User: Which surface of the target does this antibody Fv cover? The target is a nuclear transport factor 2 family protein from Spartinivicinus.

Target sequence: MPAVNYEEILTTFKARYLSLNSHNLNQLSIMYTDNVVFIDPVNKFTNVASLQNYFEALYQNLTSCTFKFEEETYINPQGVATIPWQLTYSHLKLNGNQPIQLNGISLVKFLENGKAFYHQDYFDLGSMLYEHIPVLGYLVKKLKHNI

Starting Fv: VH: DVQLQESGPSLVKPSQTLSLTCSVTGDSITSDLWSWIRKFPGNRLEYMGYVDYSGKSYYNPSLKSRISITRDTSKNQYYLDLNSVTTEDTATYYCANDDPEYWGQGTLVTVSA VL: DIVLTQSPATLSVTPGNSVSLSCRASQSIELNFHWYQQKSHESPRLLIKYAKFRSSGIPSRFRGRGRGTRFRLSINSVETEDFGMYFCQQLFQQPYTFGGGTKLEIK

Folding the sequences together gives this model.
Amino acid sequence: MPAVNYEEILTTFKARYLSLNSHNLNQLSIMYTDNVVFIDPVNKFTNVASLQNYFEALYQNLTSCTFKFEEETYINPQGVATIPWQLTYSHLKLNGNQPIQLNGISLVKFLENGKAFYHQDYFDLGSMLYEHIPVLGYLVKKLKHNI
Amino acid sequence: DVQLQESGPSLVKPSQTLSLTCSVTGDSITSDLWSWIRKFPGNRLEYMGYVDYSGKSYYNPSLKSRISITRDTSKNQYYLDLNSVTTEDTATYYCANDDPEYWGQGTLVTVSA
Amino acid sequence: DIVLTQSPATLSVTPGNSVSLSCRASQSIELNFHWYQQKSHESPRLLIKYAKFRSSGIPSRFRGRGRGTRFRLSINSVETEDFGMYFCQQLFQQPYTFGGGTKLEIK
Repeated sequence: MPAVNYEEILTTFKARYLSLNSHNLNQLSIMYTDNVVFIDPVNKFTNVASLQNYFEALYQNLTSCTFKFEEETYINPQGVATIPWQLTYSHLKLNGNQPIQLNGISLVKFLENGKAFYHQDYFDLGSMLYEHIPVLGYLVKKLKHNI
Repeated sequence: DVQLQESGPSLVKPSQTLSLTCSVTGDSITSDLWSWIRKFPGNRLEYMGYVDYSGKSYYNPSLKSRISITRDTSKNQYYLDLNSVTTEDTATYYCANDDPEYWGQGTLVTVSA
Repeated sequence: DIVLTQSPATLSVTPGNSVSLSCRASQSIELNFHWYQQKSHESPRLLIKYAKFRSSGIPSRFRGRGRGTRFRLSINSVETEDFGMYFCQQLFQQPYTFGGGTKLEIK
């Protein structure tokens, strides 16, 4: 009977992401499988509980955080999506609490039930983000000294 | 085939606690977010809150000191307790999942002396 | 709280004609927006998810559109079973809120 509507799955995923804040991060358990693999340039998580802890830590000192998704979002018949995005955020200890902008792209793989089981973020490690987010900046600086 | 059924008293006196049960069949209560929503006379809907996968609850700030939403995973049920009710709490109470997509039948609770 | 304003409050229509219902949000809610139908003595029924996707079993004469602050529900060729209340809901910011409803009634 009906084919999986991956356009709806992708739209729902993006809509939930746009609504995330420090008070509703339990939505990650709706968006991801329990054993999701989530990767960004400096971190890897293999379950949604650890991912939620990571997001809670990121939001702890943010004064603003806004995702904007670009129009060139694609999803194939196997549920594999490419999602270009822009993140604008302010942090009390970074850039004088002025907005910082980061561009990136996500590769996300969905089950037919709409939950993501794989998510990888790609963004420029040498960008202003590393110098403005203490955890990421610390890790990048350690890598730079060892190369 | 997810089904939700509310149960509890239809009449509650002012200052008492309104207690309702939602029985869920066709899905595990640990696989979704489970909500309470009420509809007042005059067709106004209010989202009251929910309990999540881990048993943590969110409450509408307008109800924060009076509301408790809990669950019992062994019975596949979740509960609403609303303390210190007044006649303004007279409404039809619905249990529902996330979105919500699935709704119970609703149960009218009248608060009257 | 995000306020949803539905218009009109009442819409009278002869079966077979088409109608459009409006919902306006007090701030952008992107696509975090649902439409519900509620007939007398029934529970709300999810019609349209995320502004544009019909829920399972919803006839194709129901179509949703919009993004941001302005949303519309169209019903092409209204049938007698379509009369009742229609509510919009935002899911962007807690507490989630509903519109005040539009009553669709026979002319």

Reply: It covers a mostly helical patch. The light chain lies along the stretch from E7 to S19, while the heavy chain meets R16 and the segment from N26 to I30. Binder residues carry H: or L: for the heavy or light chain, target residues have no prefix, and numbering is sequential along each chain. Every structure, gain, loss and tie described here is computed rather than measured.

User: Should L:Y50A bind better or worse than the starting design, our reference for now?

Reply: Far worse, by prediction. L:Y50 in CDR-L2 rests against T12 and A15, and with alanine the Fv cannot be placed reliably on the target. The large ring probably covers these small residues in a way that a methyl group cannot.

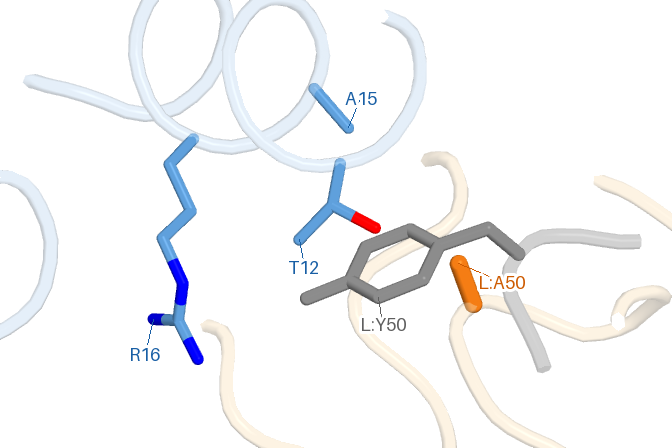
L:Y50A beside T12, A15 and R16, with the old side chain gray, the new one orange and target residues blue. Only one of the repeated predictions is pictured each time, with dashes for its possible hydrogen bonds; the text goes by what most predictions agree on, which may be fewer bonds.

User: Consider L:F92D. Does it raise, lower or preserve binding?

Reply: It lowers predicted binding sharply, so phenylalanine stays. L:F92 in CDR-L3 lies against L18 and S19, whereas the variant has no dependable binding mode. Burying a carboxylate against a leucine is likely to be costly.

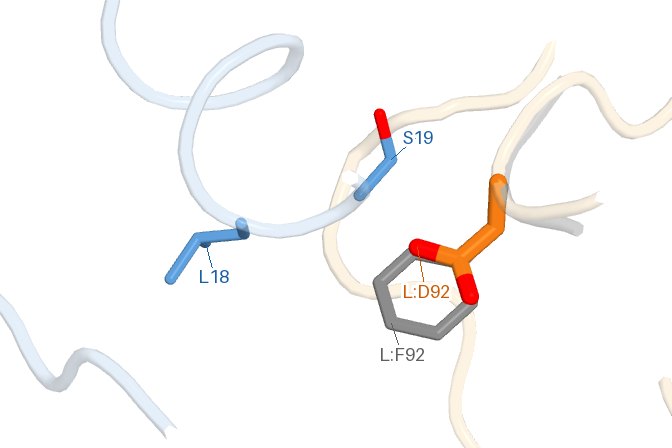
L:F92D near L18 and S19, with the variant laid onto the earlier design's pose.

User: Is the variant with H:D99K, L:F53H and L:Y96L predicted to improve on the reference?

Reply: No, it is a large step backward. In the reference, H:D99 forms a salt bridge with R16, L:F53 covers E7, E8 and T11, and L:Y96 grazes Q27. The variant's placement is uncertain. Lysine may repel R16, and histidine offers less nonpolar surface than phenylalanine, but no single mutation can be blamed.

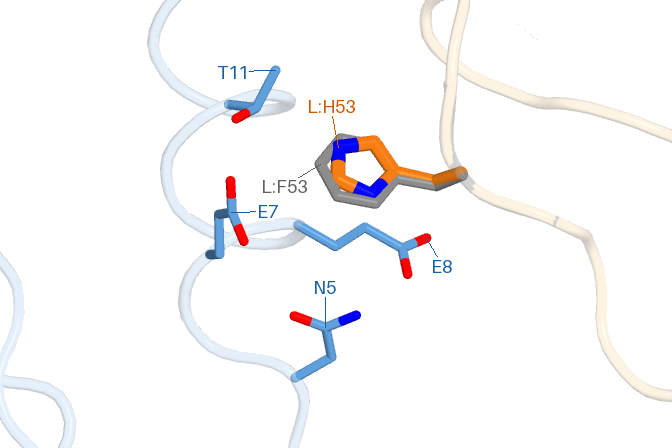
L:F53H near N5, E7, E8 and T11, with the variant superimposed on the earlier design's pose.

User: Compare H:L33I with the reference: which binds more tightly?

Reply: The variant is predicted to, and it becomes the reference. Leucine at this CDR-H1 position contacts I30, while isoleucine meets both I30 and N26. Branching closer to the backbone may fit the same hydrophobic bulk more snugly against the helix.

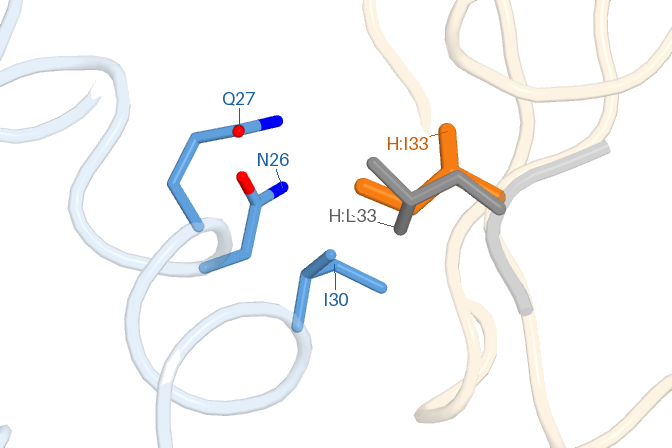
H:L33I beside N26, Q27 and I30.

User: Characterise the effect of H:D32Y with H:Y50T.

Reply: Unfavourable: modelled binding suffers, and the pair is dropped. H:D32 skims I30 and H:Y50 in CDR-H2 hydrogen bonds to N26, but neither replacement holds a steady contact. H:Y53 also loses a hydrogen bond to S29. New contacts do not compensate: H:D98 meets I30, L:Y50 bonds to R16, and L:Y96 bonds to Q27. Threonine is probably too short to reach N26, though its effect is not isolated.

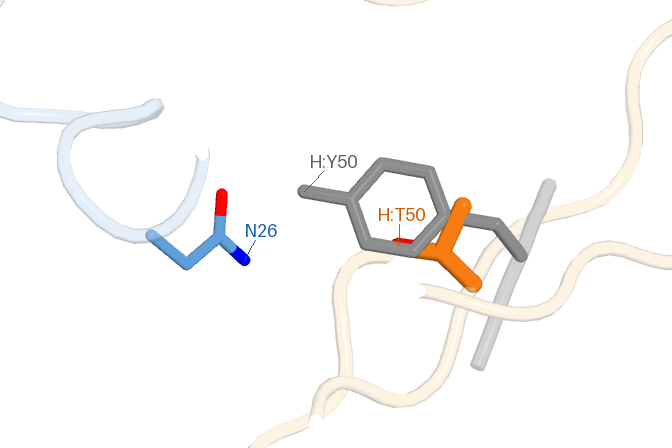
H:Y50T beside N26.

User: Give me a call on H:P100L with L:F92M: keep, cut or indifferent?

Reply: Keep; predicted binding improves, making this the reference. L:M92 lies against L18 and S19 as phenylalanine does, and neither proline nor leucine at H:100 makes lasting contact with the target. Flexible methionine might fit better, or losing proline might relax CDR-H3, but the contacts do not explain the gain.

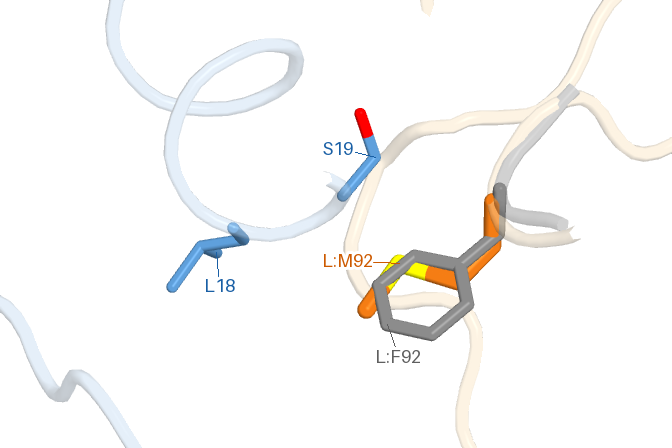
L:F92M beside L18 and S19.

User: Should the variant with H:D32L, H:Y50F and L:F53I bind better or worse than the reference?

Reply: Much worse, according to the prediction, so it is discarded. The original residues brush I30, hydrogen bond to N26, and cover E7, E8 and T11, respectively; the variant yields no trustworthy complex. H:F50 lacks the hydroxyl for that hydrogen bond and L:I53 lacks a broad ring. Either could matter, as could H:D32L.

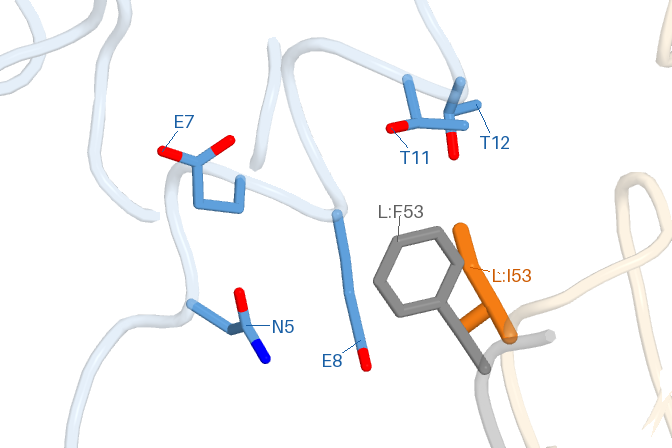
L:F53I among N5, E7, E8, T11 and T12.

User: Does H:D99N raise, lower or preserve binding?

Reply: It preserves computed binding, and the reference keeps aspartate. The salt bridge from this CDR-H3 residue to R16 fades to a glancing contact with the neutral amide. That charge therefore seems dispensable, perhaps because neighbouring H:D98 can also pair with R16.

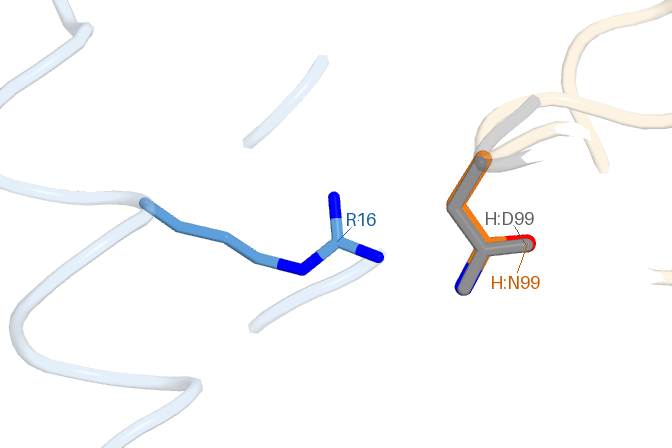
H:D99N beside R16.

User: Is L:S56F predicted to be an improvement?

Reply: No, it is roughly equal and is not carried forward. Serine at this CDR-L2 position has no stable contact, while phenylalanine reaches P2. The target's N-terminus may be too mobile or exposed for that extra packing to count.

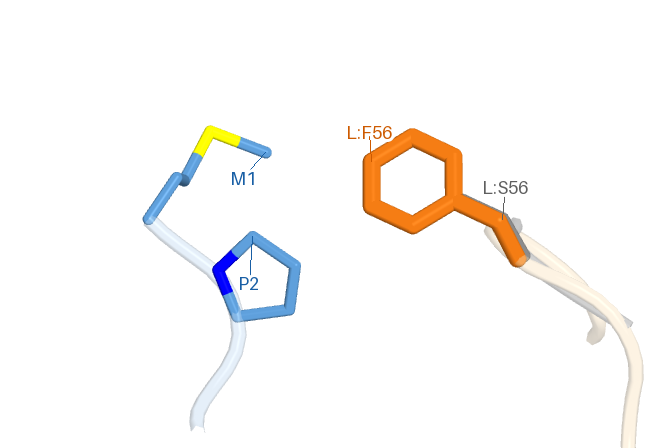
L:S56F beside M1 and P2.

User: Which binds more tightly, the reference or the variant with H:I33F, H:Y53K and L:L91T?

Reply: The variant is expected to, and it takes over as the reference. H:F33 retains N26 and I30 and adds Q27, plausibly because a ring spans more of the helix. In CDR-H2, H:Y53 lies against N26 and S29, hydrogen bonding to S29, Q52 and the N26 backbone. Lysine instead rests on S29 and bonds to its backbone, close to the like charge of K115. L:91 only grazes S19 either way, and H:D98 loses a hydrogen bond to Q27. The gain belongs to the three mutations together.

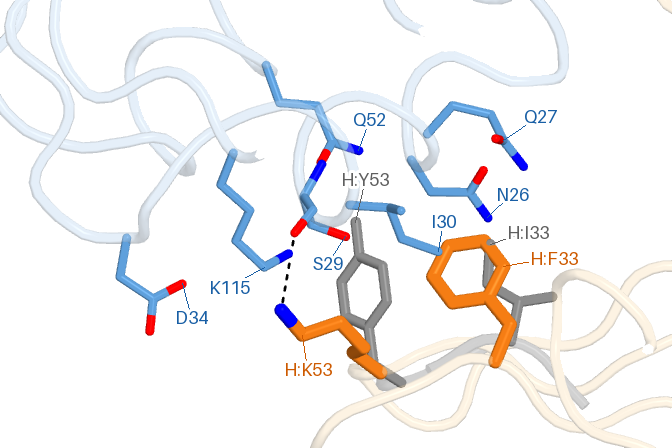
H:Y53K and H:I33F with N26, Q27, S29, I30, Q52 and K115.

User: Characterise the effect of H:F33W.

Reply: Unfavourable: predicted binding falls, so phenylalanine remains. Tryptophan contacts the same N26, Q27 and I30, and H:Y58 gains packing and a hydrogen bond with N26, but H:D98 loses its salt bridge to R16. The larger ring may shift the interface enough to separate that pair.

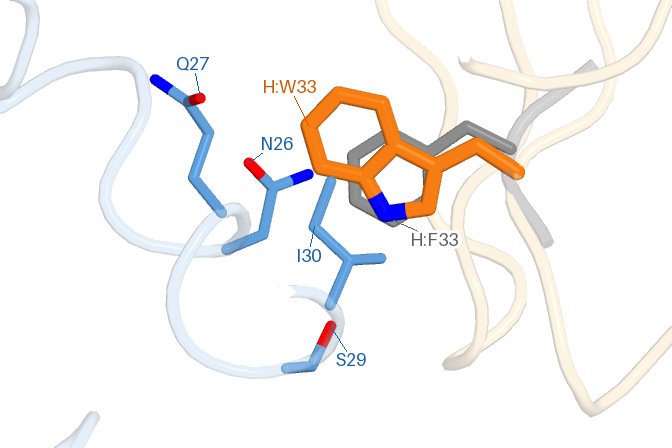
H:F33W beside N26, Q27, S29 and I30.

User: Keep, cut or indifferent on L:N32S with L:Y50I?

Reply: Indifferent; modelled binding is flat, and the reference stands. L:N32 in CDR-L1 sits against A15 and hydrogen bonds to its backbone, whereas serine hardly reaches it. At L:50, packing moves from T12 and A15 to T11 and T12. Given the alanine result, this position seems to need bulk, though not necessarily a ring.

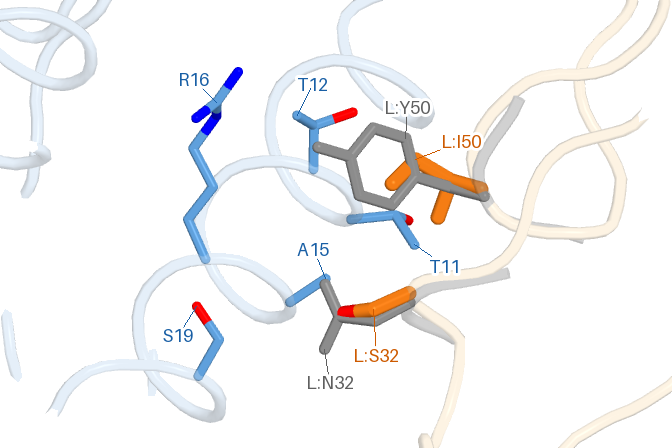
L:Y50I and L:N32S with T11, T12, A15, R16 and S19.

User: Should H:K53N, L:L31R and L:N32D together bind better or worse than the reference?

Reply: They are predicted to bind far worse and are left out. H:N53 still hydrogen bonds to S29 but no longer packs there. L:R31 loses leucine's faint contact with T11, and L:D32 gives up the A15 backbone bond, merely brushing A15 and S19. New packing of L:K49 on E8 and a salt bridge from L:R67 to E71 do not offset this. Aspartate cannot donate a hydrogen bond as asparagine does, and its charge may be costlier here than neutral serine, but the cause is not isolated.

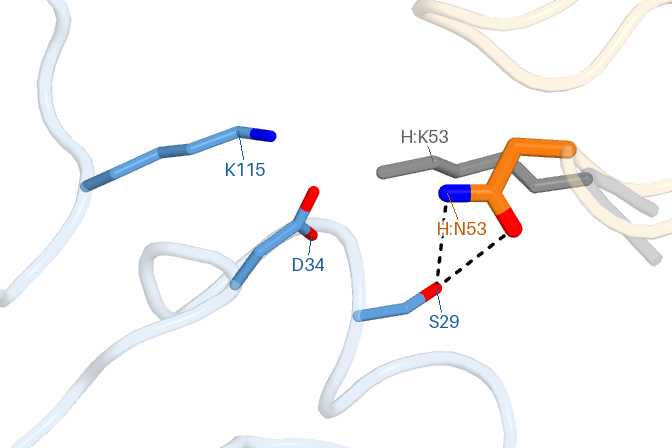
H:K53N near S29, D34 and K115.

User: Consider L:F53V. Does binding rise, fall or hold?

Reply: It falls in the prediction, so the ring is retained. Phenylalanine in CDR-L2 spans E7, E8 and T11, while valine reaches only E8. Framework residue L:K49 also loses its salt bridge to E8, although L:Y50 gains packing and a hydrogen bond with R16. Valine is probably too small to cover this end of the helix.

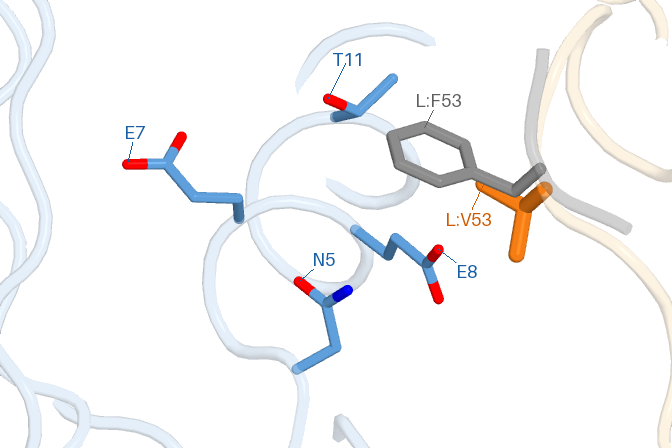
L:F53V near N5, E7, E8 and T11.

User: Is H:K53S predicted to improve on the reference?

Reply: No, the two are about level, and lysine stays. Serine hydrogen bonds to S29 without lysine's packing or its charge near K115. Lost packing and relieved repulsion may cancel out.

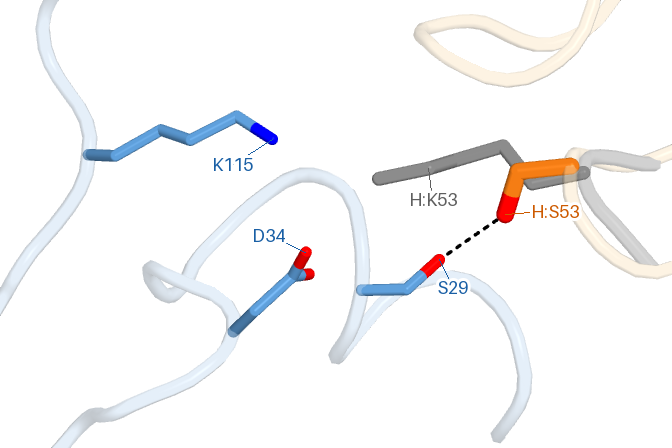
H:K53S near S29, D34 and K115.

User: Which design is best overall, and what does this target want from a binder?

Reply: The best carries H:L33F, H:Y53K, H:P100L, L:L91T and L:F92M. It is predicted to bind far better than the start, with a confidently modelled interface.

Final Fv: VH: DVQLQESGPSLVKPSQTLSLTCSVTGDSITSDFWSWIRKFPGNRLEYMGYVDKSGKSYYNPSLKSRISITRDTSKNQYYLDLNSVTTEDTATYYCANDDLEYWGQGTLVTVSA VL: DIVLTQSPATLSVTPGNSVSLSCRASQSIELNFHWYQQKSHESPRLLIKYAKFRSSGIPSRFRGRGRGTRFRLSINSVETEDFGMYFCQQTMQQPYTFGGGTKLEIK

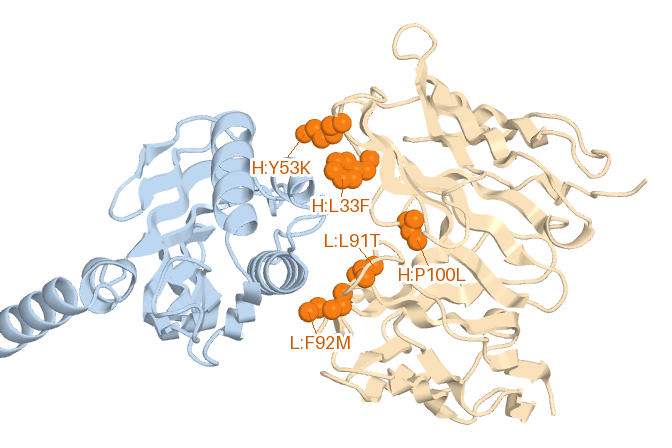
The whole final complex, with the target pale blue, the binder pale orange and side chains that differ from the start as orange spheres.

Along the helix from E7 to S19, the predictions favour substantial, largely nonpolar side chains: phenylalanine at L:53 over E7, E8 and T11, tyrosine or possibly isoleucine at L:50 over T12, and methionine or phenylalanine at L:92 against L18. Between N26 and I30, they favour a hydrophobic H:33, where isoleucine beats leucine and phenylalanine beats tryptophan.

Polar contacts surround this packing. The best design pairs H:D98 with R16 and L:K49 with E8, and hydrogen bonds from H:Y50 and H:D52 to N26 and from L:N32 to the A15 backbone. There is room for lysine or serine at H:53 and aspartate or asparagine at H:99, while reaching P2 brings no evident benefit.

The predictions argue against alanine at L:50, valine at L:53, aspartate at L:92 and tryptophan at H:33. On the weaker evidence of combined mutations, they also discourage replacing H:Y50, reversing the charge at H:99 and placing an acid at L:32.